# Nanobody variants against a Dyadobacter DUF306 domain-containing protein

The target is a DUF306 domain-containing protein from Dyadobacter.

Target sequence: MNRIYFELYSKSREATIYTIRFEGCLSTETDLFVDEYLEKGFSEDILAIKRWLINIENRGAQLRYFRAENNVFAGPVSFSRLRIYCIRCSHNIVVIDGGGEKKGQKTQDGAETWKAMKLMMAIDEKLIVKIQENEIRYSNDLMTLEGELFIDLKL

Starting nanobody, numbered sequentially along the chain: QVQLVESGGGVVQPGRSLRLSCAASGFDTSLFGMGWYRQAPGKQRELVASIDWDGRRTNYADSVKGRFTISRDNSKNTMYLQMNSLKPEDTAVYYCARLGFLFSPVIIRPTYWGQGTQVTVSS

Co-folded model of the target and the binder:
Amino acid sequence: MNRIYFELYSKSREATIYTIRFEGCLSTETDLFVDEYLEKGFSEDILAIKRWLINIENRGAQLRYFRAENNVFAGPVSFSRLRIYCIRCSHNIVVIDGGGEKKGQKTQDGAETWKAMKLMMAIDEKLIVKIQENEIRYSNDLMTLEGELFIDLKL
Amino acid sequence: QVQLVESGGGVVQPGRSLRLSCAASGFDTSLFGMGWYRQAPGKQRELVASIDWDGRRTNYADSVKGRFTISRDNSKNTMYLQMNSLKPEDTAVYYCARLGFLFSPVIIRPTYWGQGTQVTVSS
Repeated sequence: MNRIYFELYSKSREATIYTIRFEGCLSTETDLFVDEYLEKGFSEDILAIKRWLINIENRGAQLRYFRAENNVFAGPVSFSRLRIYCIRCSHNIVVIDGGGEKKGQKTQDGAETWKAMKLMMAIDEKLIVKIQENEIRYSNDLMTLEGELFIDLKL
Repeated sequence: QVQLVESGGGVVQPGRSLRLSCAASGFDTSLFGMGWYRQAPGKQRELVASIDWDGRRTNYADSVKGRFTISRDNSKNTMYLQMNSLKPEDTAVYYCARLGFLFSPVIIRPTYWGQGTQVTVSS
């Protein structure tokens, strides 16, 4: 079992963004993804992801900002060489992870994007159960997650 | 390799000014927030000021508001801290830090640190 923490990444007026950190890792999955692809020369695509996240912070997690990928979401929806995967918990709460370079039109066309999507699907499944069992809950103002902000996955 | 190098520290009299610089290399500084921290002897390291990736949003500790100004010049990969009206309680080692990919005044998350520069304010 691998323990994964939901870690607060940013909090703004319209949306709160969480990221994923594996137990024992000093860096979040999102920071690792960003640094990896900056080093690979994807600075324009990383800037596009940043602007996409800022738009969510300013305007909320509107469904039109996301591309549906099975039970999870991806973005940005506009042209980009990179795709980042996320769970849209609500209009006001998003969990992001990492992603990869698009190798074709579909997520399964690239090993990195397929792996990232499958991880987020597994995380989403566990998060849903934790919420149903009241181990994780929404705050009174519906802007944050509260409780035991971790899950255990078999990877 | 990410590197952050502070300069501009020194010994000054109360009421005087200093300007600190932080030279960054090994990453695209225009994509990250940056911050200044300080640590006085026997105290915990504390955030002094932070600045967003494009320089539009800043945050200051209450103890320095109105006296210190953080700025950045992304074309030079350099961040600055202008410290005016210095007080003896400003004496500390000042550290430059790379902050998160997204700016948040609530969540300040340093990811890399500089070596520090000493600032001493005494008569």

All structures and outcomes described here are computed predictions, not experimental measurements.

## 1. F101L

If F101L is made, the binder is predicted to bind the target better. In CDR3, F101 lies against target Y9, V34, I46, K50 and L53. Leucine keeps the V34 and I46 contacts and a backbone hydrogen bond to K50, while neighboring binder L102 newly reaches target I54 and E57. Binder S104 leaves target S10, and binder R109 loses its salt bridge to target E7. The smaller hydrophobic side chain may seat the loop better against the target helices. This mutant becomes the current lead.

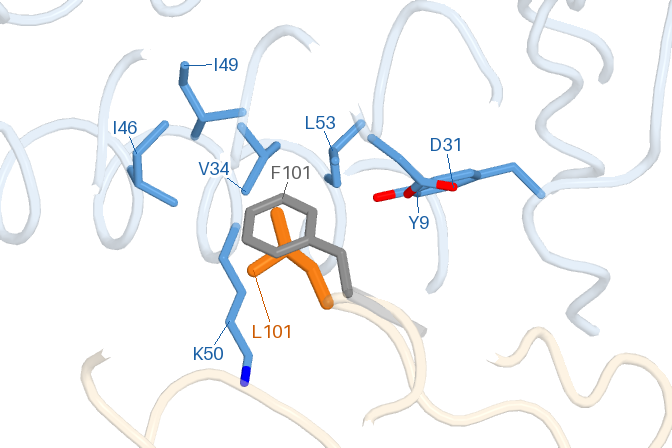
F101L, with the old side chain in gray, the new one in orange and target residues, including Y9, V34, I46 and K50, in blue. Here and below, any dashes link polar atoms that lie close in one sampled model; the description keeps to bonds found in a majority of the models.

## 2. L101Q

L101Q greatly weakens predicted binding. Glutamine puts a polar amide where binder L101 meets target V34 and I46, and the mutant cannot be placed reliably on the target. Its contacts are therefore unknown, but burying an amide against these nonpolar residues is probably costly. Leucine stays.

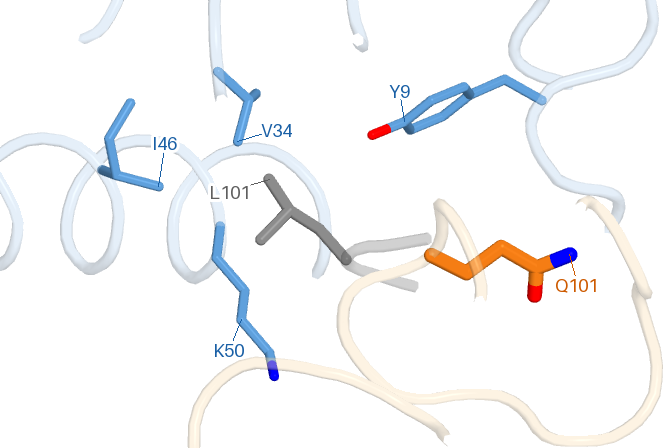
L101Q superimposed on the earlier design's pose, with target Y9, V34, I46 and K50.

## 3. P110A

Once P110A is made, the binder is expected to grip the target about as tightly as the current lead does. Neither residue at this CDR3 position makes a persistent target contact, although binder L102 loses touch with target I54. The proline's backbone constraint appears dispensable, but the mutation is not carried forward.

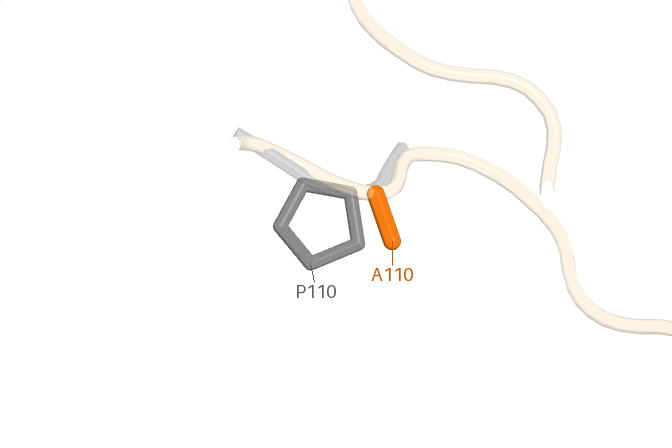
P110A, with no target residue near enough to be drawn.

## 4. W53Q

With W53Q, the binder is predicted to bind the target no differently. In CDR2, the tryptophan rests against target K50, whereas glutamine hydrogen-bonds to it. Binder L102 also loses its contacts with target I54 and E57. A polar interaction with the lysine seems an adequate substitute for aromatic packing. The current lead is unchanged.

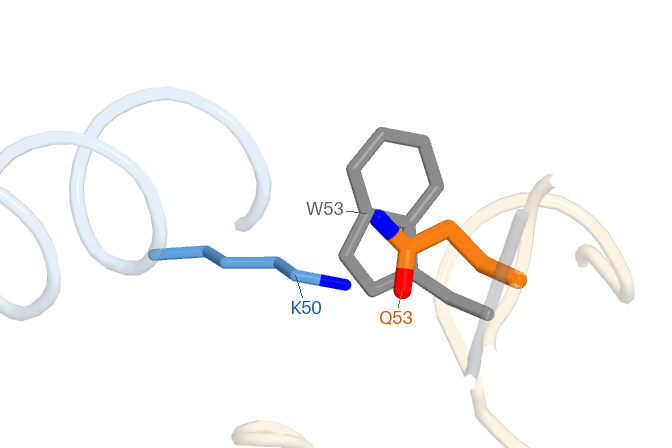
W53Q beside target K50.

## 5. L102F

If L102F is made, the binder is expected to bind far worse. In CDR3, L102 bridges the target's strand residues Y9 and S10 and its helix residues L53, I54 and E57. With phenylalanine, no dependable binding mode emerges. A larger, rigid ring may not fit between strand and helix, despite being hydrophobic. L102 is retained.

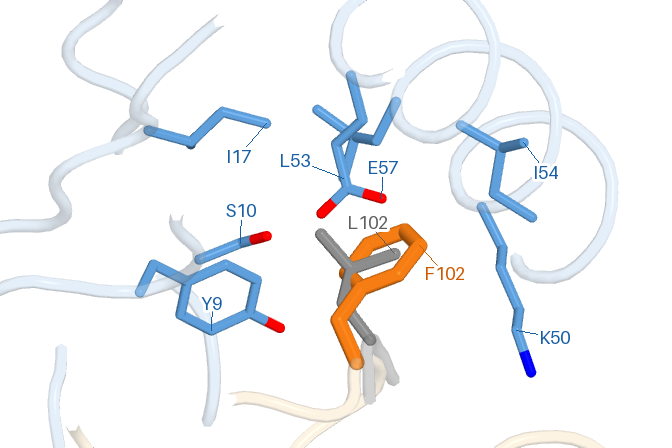
L102F among target residues including Y9, S10, L53, I54 and E57.

## 6. L31Q+L101D+R109K

L31Q+L101D+R109K severely weakens predicted binding. In the current lead, CDR1 residue L31 contacts target L38 and L47, binder L101 contacts target V34 and I46, and binder R109 touches target Y9 and pairs with target D31. The mutant's placement is uncertain, and it is dropped. Exchanging two leucines for polar or charged residues is a plausible cause, but the mutations' effects cannot be separated.

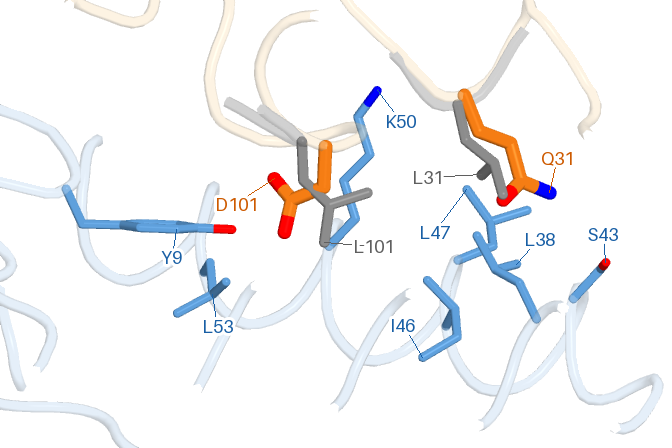
L101D and L31Q overlaid on the earlier design's pose, near target L38, I46, L47 and K50.

## 7. R109L

Once R109L is made, the modelled grip is about as tight as the current lead's. The CDR3 arginine's contact with target Y9 and salt bridge to target D31 disappear, and leucine finds no lasting partner. Binder I107 also leaves target L8 and S10. In possible compensation, binder L101 gains a backbone hydrogen bond to target Y9, and binder S104 and T111 reach target S10 and S27, respectively. The mutation is not kept.

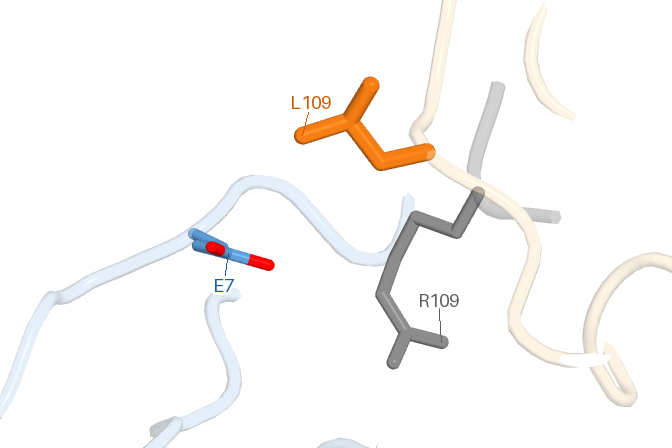
R109L near target E7, with the old binder superimposed on the new pose.

## 8. L101Y

L101Y makes the binder bind the target worse in the prediction. Tyrosine preserves leucine's contacts, adds packing against target Y9 and K50, and hydrogen-bonds to the backbone of target I46 and K50. Binder R109 regains target E7, but binder L102 loses target I54 and E57. This resembles the arrangement with F101, suggesting that an aromatic ring seats the loop less well even while touching more of the target. Leucine stays.

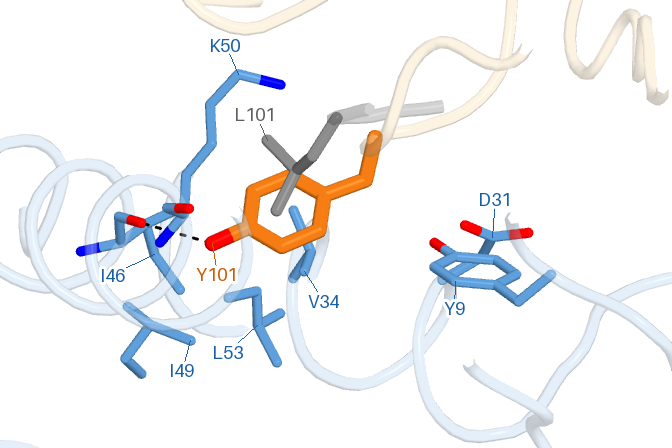
L101Y among target residues including Y9, V34, I46 and K50.

## 9. F32N+L101H+I107A

If F32N+L101H+I107A is made, predicted binding is far worse. The mutations alter binder F32 in CDR1, which covers target V34 and L38; binder L101, on target V34 and I46; and binder I107, on target L8 and S10. No trustworthy complex results. The loss of hydrophobic surface is a likely cause, though no single mutation can be blamed, and none is kept.

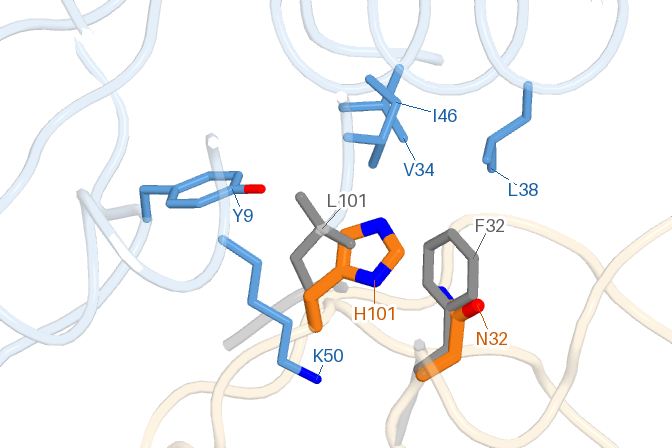
L101H and F32N overlaid on the earlier design's pose, near target V34, L38 and I46.

## 10. I107F

I107F has essentially no effect on predicted binding. The CDR3 isoleucine lies along target L8 and S10, while phenylalanine contacts L8 and Y9. This stretch of target strand apparently has room for a ring but offers no reward for the extra bulk. The current lead is unchanged.

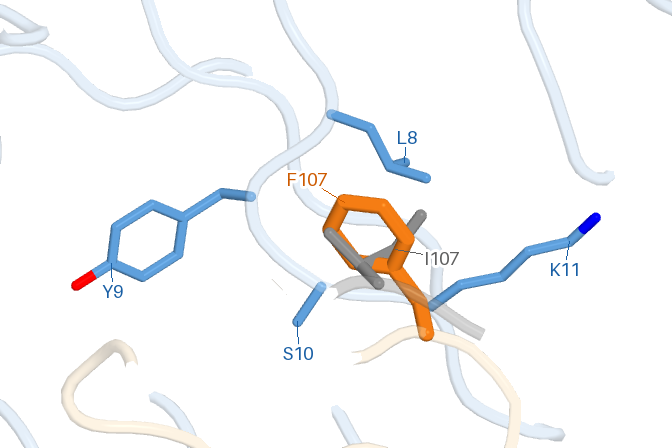
I107F beside target L8, Y9, S10 and K11.

## 11. I107V

Once I107V is made, the binder is predicted to grip the target more tightly than the current lead does. Valine, one carbon smaller, keeps the contacts with target L8 and S10, and binder S104 now also meets S10. The loop may settle closer to the strand, but the contacts explain the gain only partly, since R109L brings the same S104 contact without benefit. This mutant becomes the current lead.

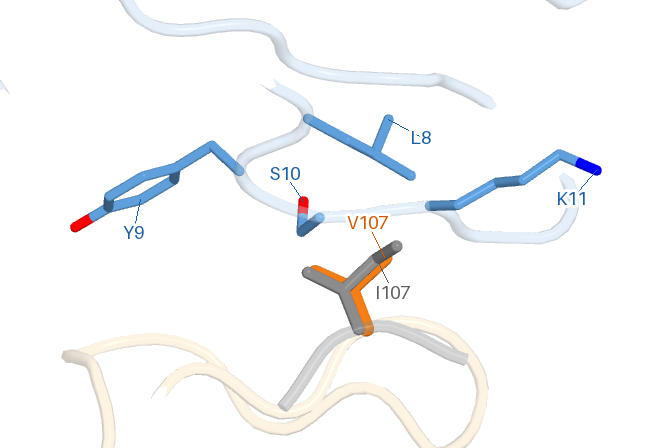
I107V beside target L8, Y9, S10 and K11.

## 12. W53D

With W53D, the binder is expected to bind about as well as the current lead. Tryptophan's packing against target K50 and I54 gives way to a salt bridge with K50, and binder L102 loses target E57. The charge pair may roughly repay the lost nonpolar contact. This mutant is not adopted.

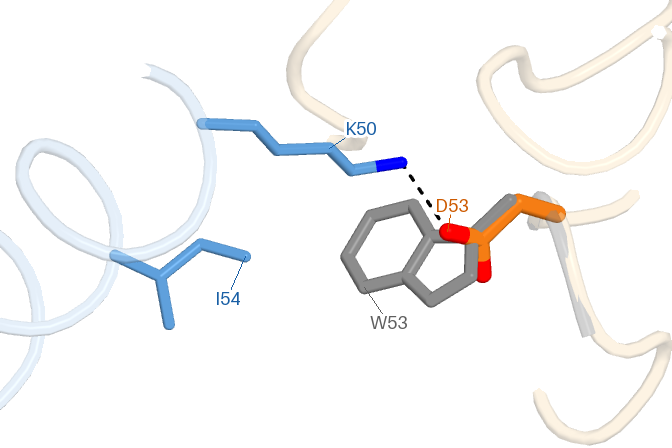
W53D beside target K50 and I54.

## 13. T29F+D52S+T111I

If T29F+D52S+T111I is made, the binder is predicted to bind worse. Binder positions 29 (CDR1) and 52 (CDR2) have no stable target contact before or after. In CDR3, T111 only grazes target D31, whereas isoleucine sits against target S27 and D31. Binder V106 gains target L8, but binder V107 loses target L8 and S10, and binder R109 loses target Y9. This shift along the strand may be responsible, as may indirect effects of the other two mutations. None is kept.

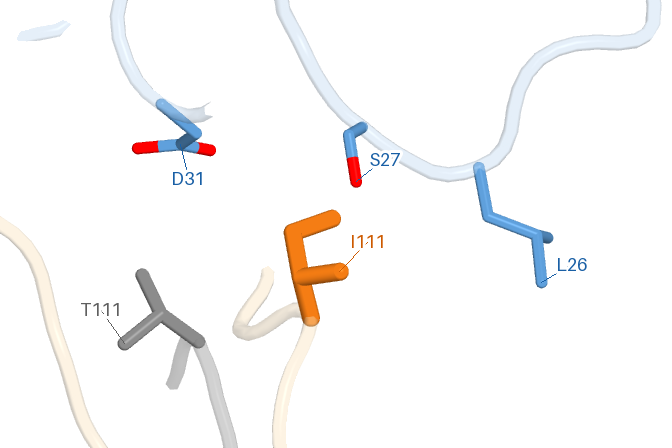
T111I beside target L26, S27 and D31.

## 14. D28Q+F32M+L101E

D28Q+F32M+L101E sharply weakens predicted binding and leaves the binder's position unresolved. In the current lead, CDR1 residue D28 only brushes target S43, while binder F32 and L101 together cover target V34, L38 and I46. A carboxylate on that nonpolar patch is probably unfavorable, in line with the other polar replacements of L101, although F32M and D28Q may contribute. The mutant is dropped.

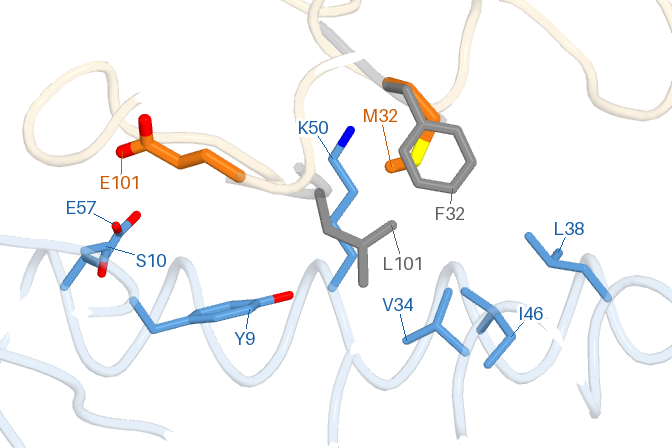
L101E and F32M overlaid on the earlier design's pose, near target V34, L38, I46 and K50.

## 15. D28T

Once D28T is made, the expected grip is about as tight as the current lead's. The binder's aspartate skims target S43, and threonine makes similarly marginal contact with target L38 and S43. Charge seems to matter little at this edge of the interface, and the mutation is not retained.

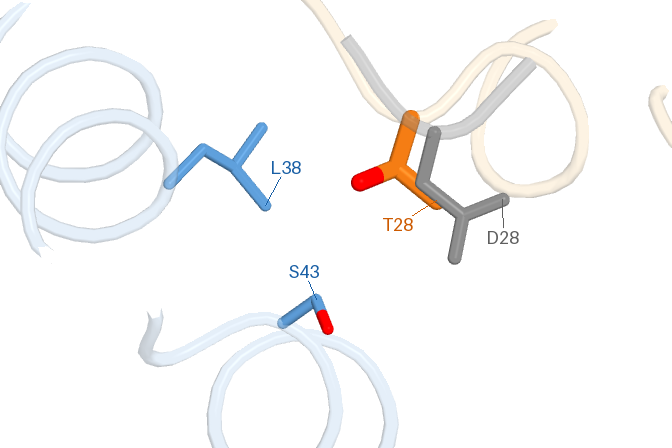
D28T beside target L38 and S43.

## 16. W53D+G100S+Y112K

W53D+G100S+Y112K makes the binder bind the target better in the prediction. Binder D53 trades packing on target K50 and I54 for a salt bridge to K50. In CDR3, S100 touches target Y9 where glycine has no steady partner, and K112 replaces tyrosine's hydrogen bond to target D35 with a salt bridge.

Binder L101 gains a backbone hydrogen bond to target Y9, while binder L102 loses target E57. Binder R109 leaves target Y9 and D31 to contact target T28 and hydrogen-bond to the backbone of target L8. Because W53D alone is neutral, the gain probably involves G100S, Y112K or the combination, perhaps through better charge pairing and closer strand contact. All three are carried forward.

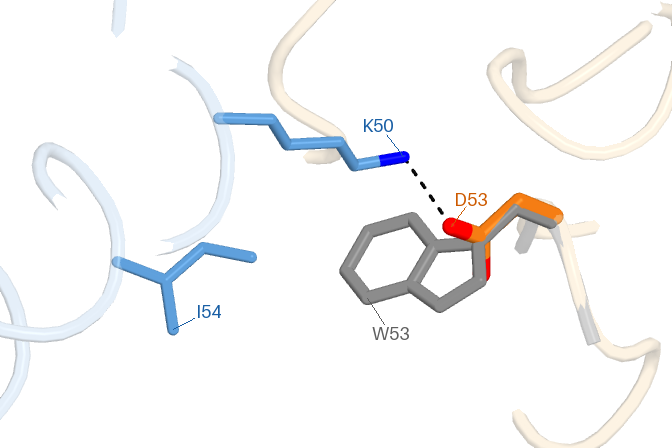
W53D with target K50 and I54.

## Best design and target preferences

The best design carries W53D+G100S+L101+V107+Y112K, with L101 and V107 coming from F101L and I107V. It is predicted to bind far better than the starting nanobody, and its interface is modelled with confidence.

Final sequence: QVQLVESGGGVVQPGRSLRLSCAASGFDTSLFGMGWYRQAPGKQRELVASIDDDGRRTNYADSVKGRFTISRDNSKNTMYLQMNSLKPEDTAVYYCARLSLLFSPVVIRPTKWGQGTQVTVSS

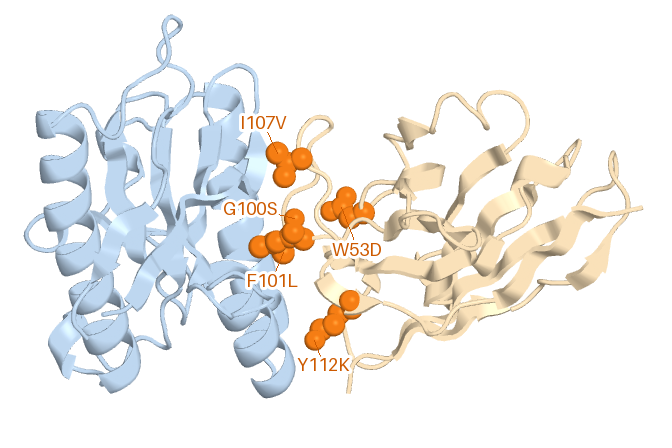
The whole final complex, with the target in pale blue, the binder in pale orange and side chains that differ from the start as orange spheres.

The predictions favor a hydrophobic center of closely matched size. Binder L101 fits against target V34, I46 and K50, and binder L102 spans target Y9, S10 and L53. Binder L31 and F32 extend this surface over target L47, V34 and L38, though neither is tested alone. Along the target strand at L8 to S10, valine is preferred to isoleucine or phenylalanine at binder position 107.

Around this center, the favored design pairs opposite charges: binder D53 with target K50, binder R98 and K112 with target D35, and binder R109 with target E7. No single pair is shown to be essential, and binder positions 28, 53, 109 and 110 tolerate the individual mutations tried. The predictions argue against polar, charged or aromatic residues at binder position 101 and against phenylalanine at 102, and favor leucine at both.